Editing a minibinder against an alcohol dehydrogenase-like domain

The binder covers a largely helical surface of the target, where aromatic and aliphatic side chains are bordered by charged ones. The target is an Fe-containing alcohol dehydrogenase-like C-terminal domain-containing protein from Thermodesulfobacteriota, possibly just one domain of it. The binder has 72 residues and meets it mainly with its first two helices.

Target sequence: MIEHSLSALYDIAHGAGLSIVIPGWMAYKAEQQPAKFAQFAERVFGCNEGDEQERAQAGIAALKGWFAKIDSPVTLEAGGIPAGDIPAIAENATMLAQKWGLTEYSNDVIASILKRCC

Starting binder: PSERKELLEDLVDFYKEYKDLFSKEGKNIFVKIVIKLLFNPDISEEEWKKLYKEMKESFKNGDYEEIYRRLV

Folding the sequences together gives this model.
Amino acid sequence: MIEHSLSALYDIAHGAGLSIVIPGWMAYKAEQQPAKFAQFAERVFGCNEGDEQERAQAGIAALKGWFAKIDSPVTLEAGGIPAGDIPAIAENATMLAQKWGLTEYSNDVIASILKRCC
Amino acid sequence: PSERKELLEDLVDFYKEYKDLFSKEGKNIFVKIVIKLLFNPDISEEEWKKLYKEMKESFKNGDYEEIYRRLV
Repeated sequence: MIEHSLSALYDIAHGAGLSIVIPGWMAYKAEQQPAKFAQFAERVFGCNEGDEQERAQAGIAALKGWFAKIDSPVTLEAGGIPAGDIPAIAENATMLAQKWGLTEYSNDVIASILKRCC
Repeated sequence: PSERKELLEDLVDFYKEYKDLFSKEGKNIFVKIVIKLLFNPDISEEEWKKLYKEMKESFKNGDYEEIYRRLV
């Protein structure tokens, strides 16, 4: 299943909202390691068509669809957060990640995740 | 279809029925709980259904932080 990274994302997402950050994080991770996200897509949403990358992306889209059904924002813009704010958000989130010892979440990684939240 | 997909759709109906009770913070916690349950590999189907019922009852009563602490 998904790594311990979800706990860190709950804290990082504080200002942006989980419905915005989780799909972006999944997209970022799935580009590098699609197999677990393809499995998630198949088992949770029945996304069985295409290769692993295609199934992973379909599952992420389906999850975003679910968030939309409960009136949750799924993009930074929908959450009232301009894309121009990404550098400041990434800087703050990096400090939180370092405080928690999560060294894999550098400024560049967090900014890359946030770009996928657009 | 997976049972988790069916429970997710039932949660949409629950949200719509009790929408006026959800603060911004309450919805954020609701999402946290759903994500934790959805990605928890160790939870049995029976435990999922039990926690699902407890979650819905807690949100009706405004006790969403209590249930979040129990699930995390």

Every structure here, and every verdict on whether binding rises, falls or holds, is computed rather than measured. Each step edits the best design so far and is compared with it. Edited positions are always the binder's.

1. What comes of K to Q at position 16 and P to Y at position 41? K16, in helix 1, grazes target K69, while the loop residue P41 has no lasting partner. Predicted affinity is higher, and both edits are kept. Q16 hydrogen-bonds to the backbone of target K69, and Y41 lies against target Q39 and R43. Either new contact could explain the gain.

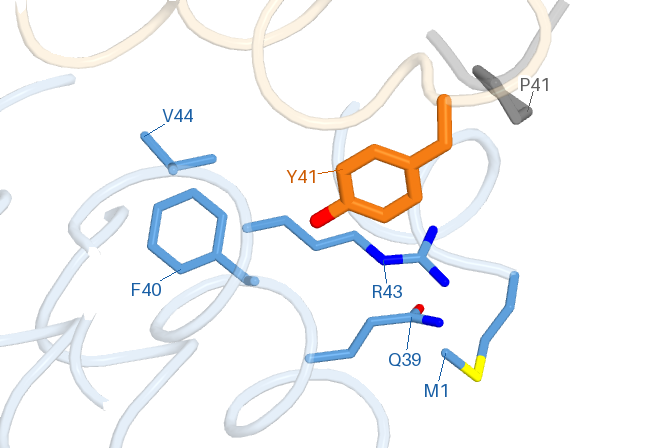
P to Y at position 41 near target Q39, F40 and R43, with the old side chain gray, the new one orange and target residues blue. These views use one predicted model apiece and draw its polar contacts as dashes; the text goes by what most predictions agree on, which may be fewer bonds.

2. What about E to D at position 9, Y to Q at 15, K to G at 19 and L to A at 38? E9 and K19 form salt bridges with target K69 and D71, Y15 meets target I70 and D71, and L38 rests on target F40 and V44. Computed binding goes down sharply. Both bridges vanish, Q15 keeps only I70, and A38 hardly reaches its partners. The shorter side chains probably give up too much together.

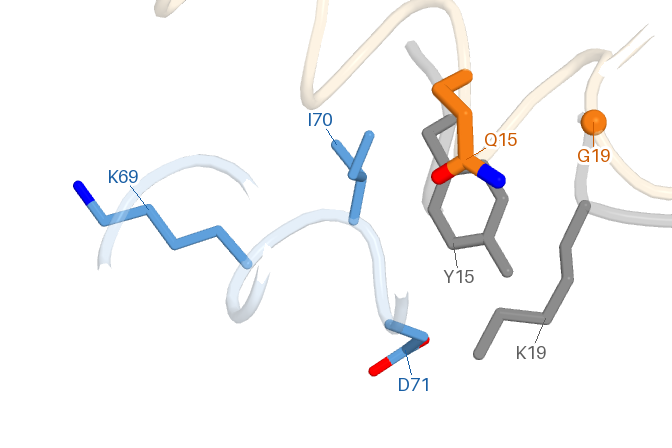
Y to Q at position 15 and K to G at 19, beside target K69, I70 and D71.

3. How does the design take K to A at position 5, V to A at 12, N to D at 28 and F to W at 59? K5 touches target V44 and F45, V12 touches target W66 and K69, N28 brushes target L18, and F59 makes no contact. It is predicted to bind better and becomes the best design so far. A5 keeps a backbone hydrogen bond to V44, A12 makes only light contact, and D28 and W59 make none. Binder Q16 and K27 gain hydrogen bonds to target D71 and S72, so the alanines may let the helices settle differently.

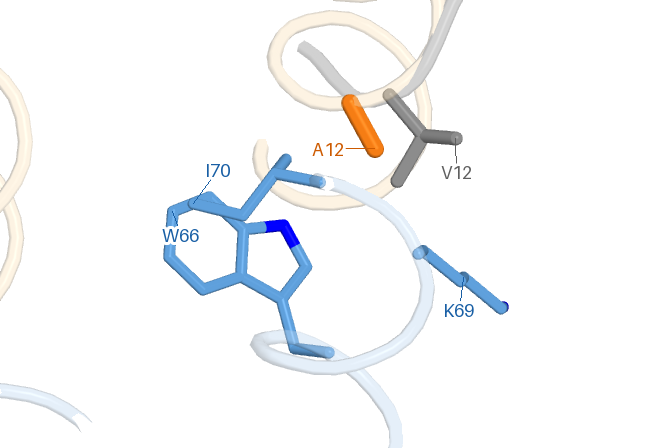
V to A at position 12, facing target W66, K69 and I70.

4. What follows S to N at position 2 and K to M at 32? S2 hydrogen-bonds to the backbone of target R43 and V44, and K32, in helix 2, contacts target Y10 and L18. The predicted effect is strongly negative. N2 bonds to the backbone of target E42 and R43 instead, M32 keeps only L18, and binder K27 loses its bond to target S72. Either edit may disturb how the binder sits.

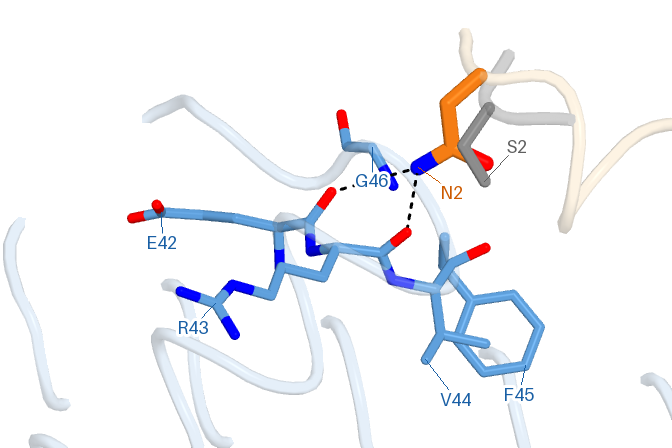
S to N at position 2, along target E42 to G46.

5. How do L to W at position 8 and I to M at 35 fare? L8 lies on target F45 and W66, and I35 on target I22 and F67. The design is less likely to bind, by the model. W8 trades F45 for target V44, and M35 trades F67 for target L63. Both remain hydrophobic, which suggests that shape matters here too.

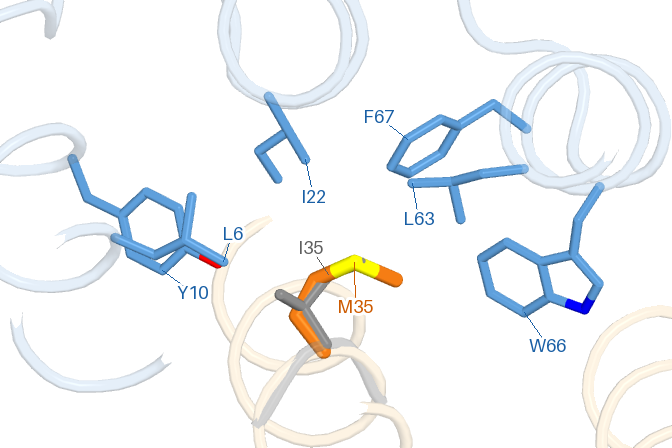
I to M at position 35, among target I22, L63 and F67.

6. What happens with P to S at position 1, E to K at 9, K to M at 32 and N to S at 40? P1 and N40 have no regular partners, E9 pairs with target K69, and K32 meets target Y10 and L18. Predicted affinity is much lower. K9 puts a positive charge near K69, and M32 moves to target H14. Repulsion may contribute, but the methionine also appears in step 4 and is equally suspect.

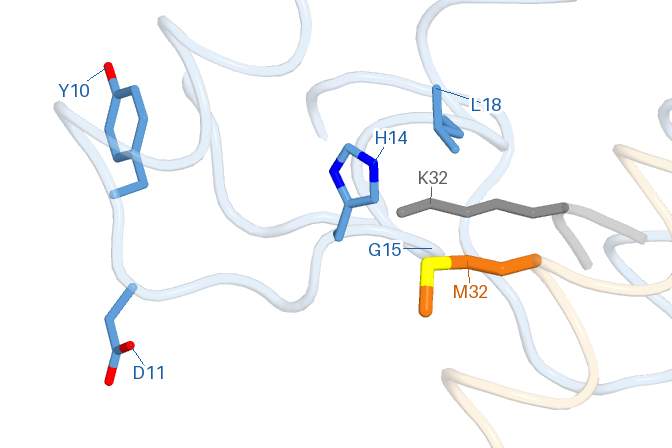
K to M at position 32, near target Y10, H14 and L18.

7. What of R to K at position 4, L to Y at 8, L to E at 11 and I to G at 35? R4 touches target V44, L8 and more faintly L11 touch target W66, and I35 meets target I22 and F67. The design is predicted to bind far worse. The model cannot place it reliably, so new contacts are unknown. Plausibly, glycine strips out hydrophobic bulk while glutamate brings charge to a nonpolar face.

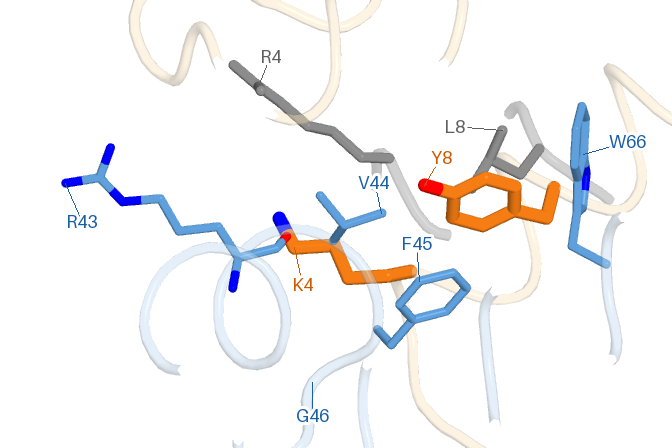
L to Y at position 8 and R to K at 4, with target V44, F45 and W66.

8. What do E to R at position 9 and K to R at 27 do? E9 bridges to target K69, and K27 hydrogen-bonds to target S72 and the backbone of target I70 and D71. Computed binding stays about level, and the edits are not kept. R9 has no stable partner, while R27 retains the bonds to D71 and S72. Arginine seems able to stand in at 27, and the bridge from 9 looks dispensable.

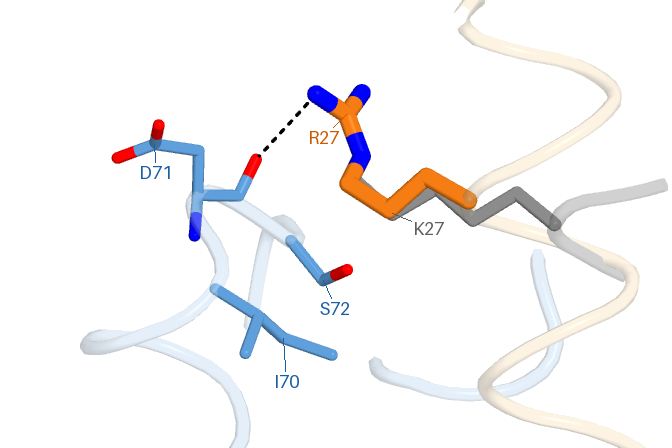
K to R at position 27, beside target I70, D71 and S72.

9. Where do L to Q at position 11 and F to I at 39 lead? L11 skims target W66, and F39 nestles among target I2, L6, M26 and F40. The design is much less likely to bind, by the model. Neither new residue holds a contact. The missing ring is the likelier cause, since isoleucine is too short to span that hydrophobic patch, though the edits are not tested apart.

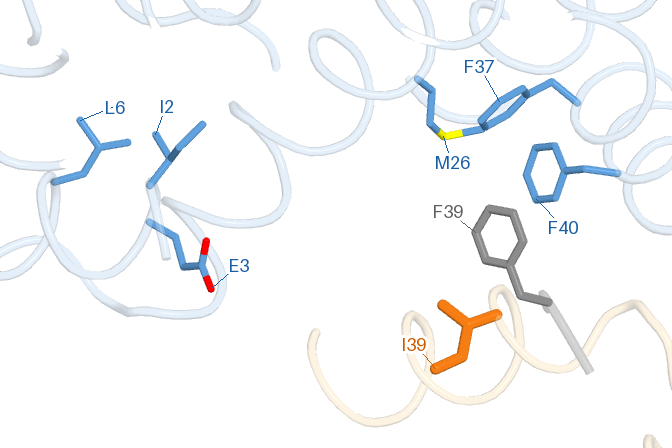
F to I at position 39, among target I2, L6, M26 and F40.

10. What results from L to I at position 8, K to A at 27, K to M at 32 and Y to M at 41? On the target, L8 meets F45 and W66, K27 meets I70 through S72, K32 meets Y10 and L18, and Y41 meets Q39 and R43. Predicted affinity is lower. The binder shifts, bringing I8 to target R43, A27 to target W66 and F67, and M32 into a hydrophobic patch around Y10. These contacts apparently do not repay the lost polar ones, including binder K19's bridge to target D71.

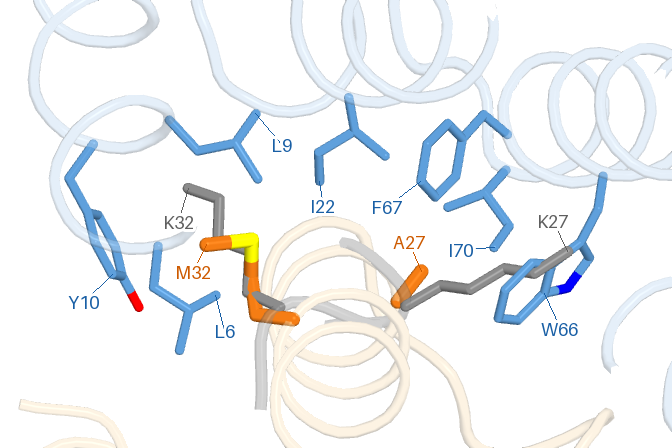
K to M at position 32 and K to A at 27, with the old binder laid onto the new pose, near target Y10, W66 and F67.

11. How about Q to K at position 16, K to N at 19, K to Y at 27 and D to Y at 28? Q16, K19 and K27 all bond to target D71, while D28 is free. Computed binding goes down steeply. No trustworthy placement emerges, but replacing three partners of D71 at once probably undoes that polar network.

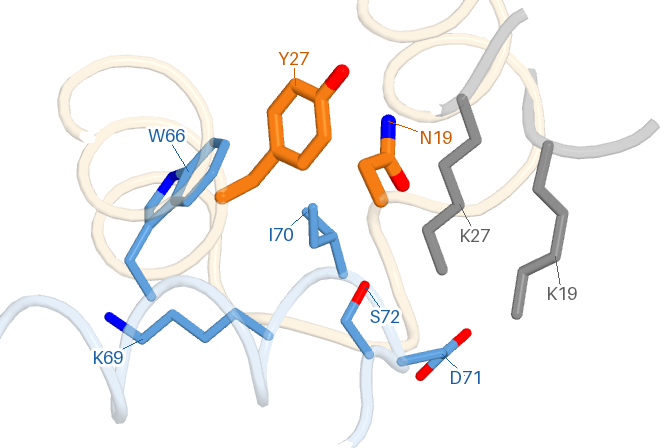
K to Y at position 27 and K to N at 19, laid onto the earlier pose beside target I70, D71 and S72.

12. What is the effect of E to F at position 9, V to Y at 31, N to H at 40 and Y to E at 41? E9 pairs with target K69, V31 touches target L18 and F67, N40 is free, and Y41 lies on target Q39 and R43. The predicted effect is negative and large. F9 reaches target F45 and W66, and Y31 adds target I70 and S19, but E41 leaves its old partners. Binder K27 loses I70 and target S72, perhaps crowded out by the tyrosine.

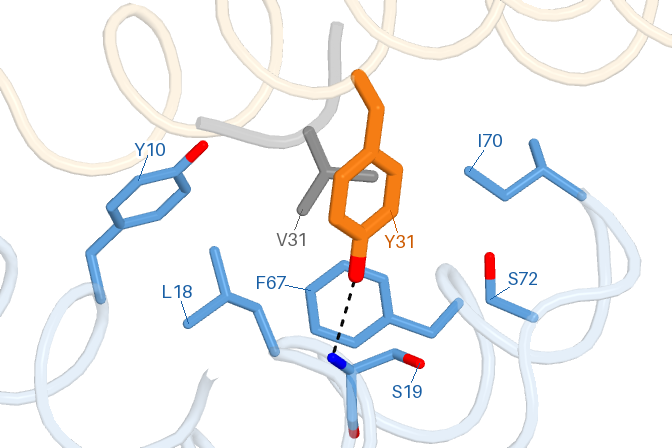
V to Y at position 31, among target L18, S19, F67 and I70.

13. What comes of L to I at position 8, Q to H at 16, K to N at 27 and Y to I at 41? L8 rests on target F45 and W66, Q16 and K27 bond to the target stretch from K69 to S72, and Y41 meets target Q39 and R43. The design is predicted to bind worse. I8 keeps leucine's contacts, but H16 merely touches target I70, N27 holds only S72, and I41 disengages. Lost hydrogen bonds are a likely cause.

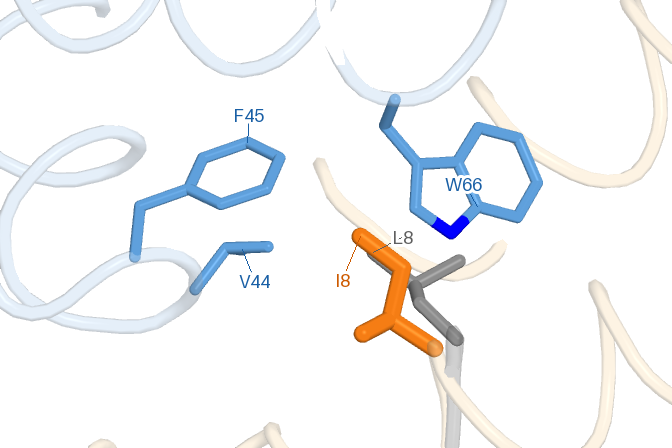
L to I at position 8, against target V44, F45 and W66.

14. How do R to E at position 4, A to Q at 12, Q to R at 16 and L to M at 38 play out? R4 touches target V44, A12 grazes target W66 and K69, Q16 bonds to target K69 and D71, and L38 meets target F40 and V44. Predicted affinity is essentially unchanged, and the best design so far stands. E4 bridges to target R43, Q12 leans on K69, and M38 meets F40 and target L63, while R16 has no partner. Gains and losses may cancel.

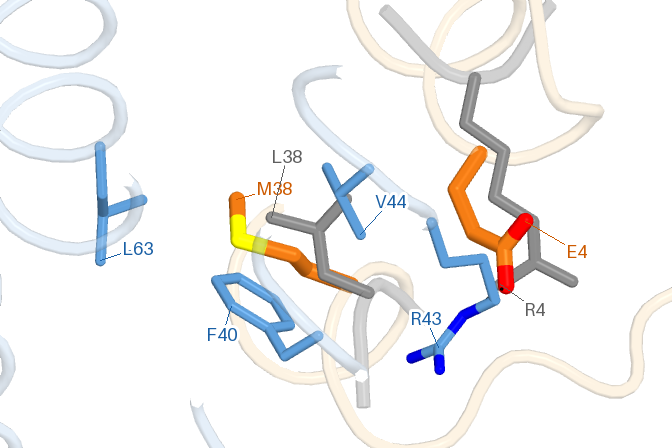
L to M at position 38 and R to E at 4, near target F40, R43, V44 and L63.

15. What happens with L to R at position 8 and K to E at 32? L8 sits on target F45 and W66, and K32 on target Y10 and L18. Computed binding goes down. R8 keeps its neighbors and bonds to the backbone of target V44, but E32 makes only faint contact. Glutamate may lack lysine's reach, and a charge may be costly beside the aromatic rings.

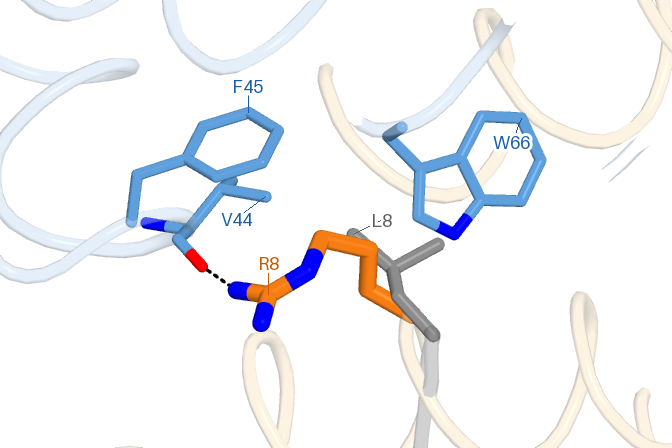
L to R at position 8, with target V44, F45 and W66.

16. What follows L to F at position 8, K to G at 19, V to S at 31 and K to Y at 32? On the target, L8 touches F45 and W66, K19 pairs with D71, V31 touches L18 and F67, and K32 touches Y10 and L18. The design is far less likely to bind, by the model. Its position is too uncertain for contacts to explain this, although glycine can neither form a salt bridge nor support a helix well.

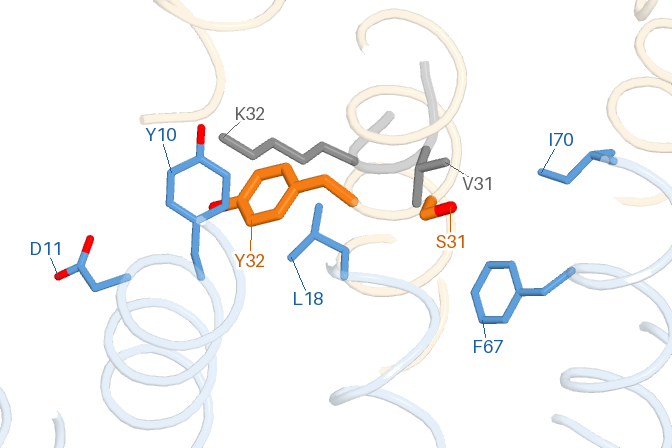
K to Y at position 32 and V to S at 31, near target Y10, L18 and F67.

17. What do L to I at position 38 and Y to V at 41 bring? L38 lies on target F40 and V44, and Y41 on target Q39 and R43. The predicted effect is positive, and both edits are kept. I38 retains both partners, V41 meets F40 and R43, and binder D42 gains a salt bridge with R43. The compact valine may let the loop approach more closely, though neither edit is tested alone.

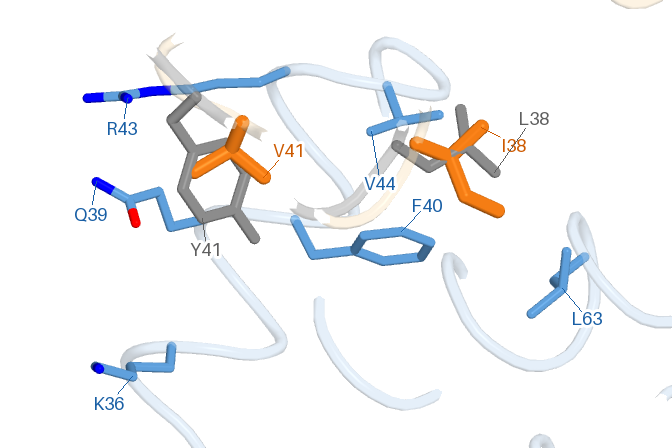
Y to V at position 41 and L to I at 38, around target F40, R43 and V44.

Step 17 gives the best design overall, carrying forward the edits of steps 1 and 3, with valine now at 41. Its modelled interface is confident, and it is predicted to bind far better than the start.

Final binder: PSERAELLEDLADFYQEYKDLFSKEGKDIFVKIVIKLIFNVDISEEEWKKLYKEMKESWKNGDYEEIYRRLV

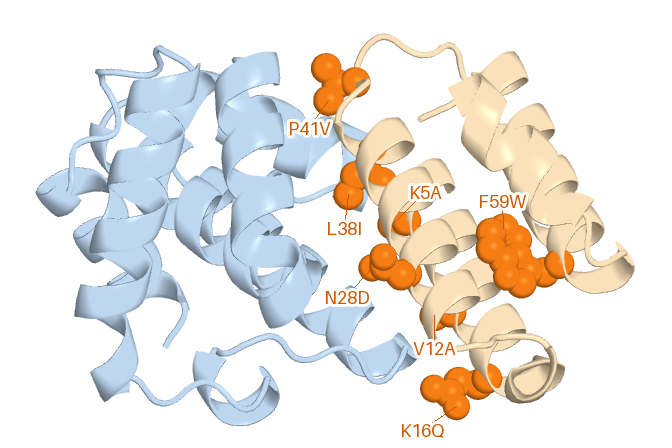
The final complex, with the target pale blue, the binder pale orange and side chains that differ from the start as orange spheres.

The predictions favor a well-fitted hydrophobic center, though edits always come in groups and single-position preferences are inferences. Binder L8, F30 and V34 cover target W66, I35 meets target I22 and F67, and I38 and F39 cover target F40. Keep leucine at 8, isoleucine at 35 and the ring at 39. Alanine suits 5 and 12, and valine suits 41.

At the rim, the predictions favor long, positively charged side chains at binder 19 and 27, aimed at target D71 and S72 and supported by Q16. They also favor lysine at 32, beside target L18, and an acidic residue near target R43. Avoid glycine in the contact helices, larger rings at 8 or 31, and replacing several partners of target D71 together.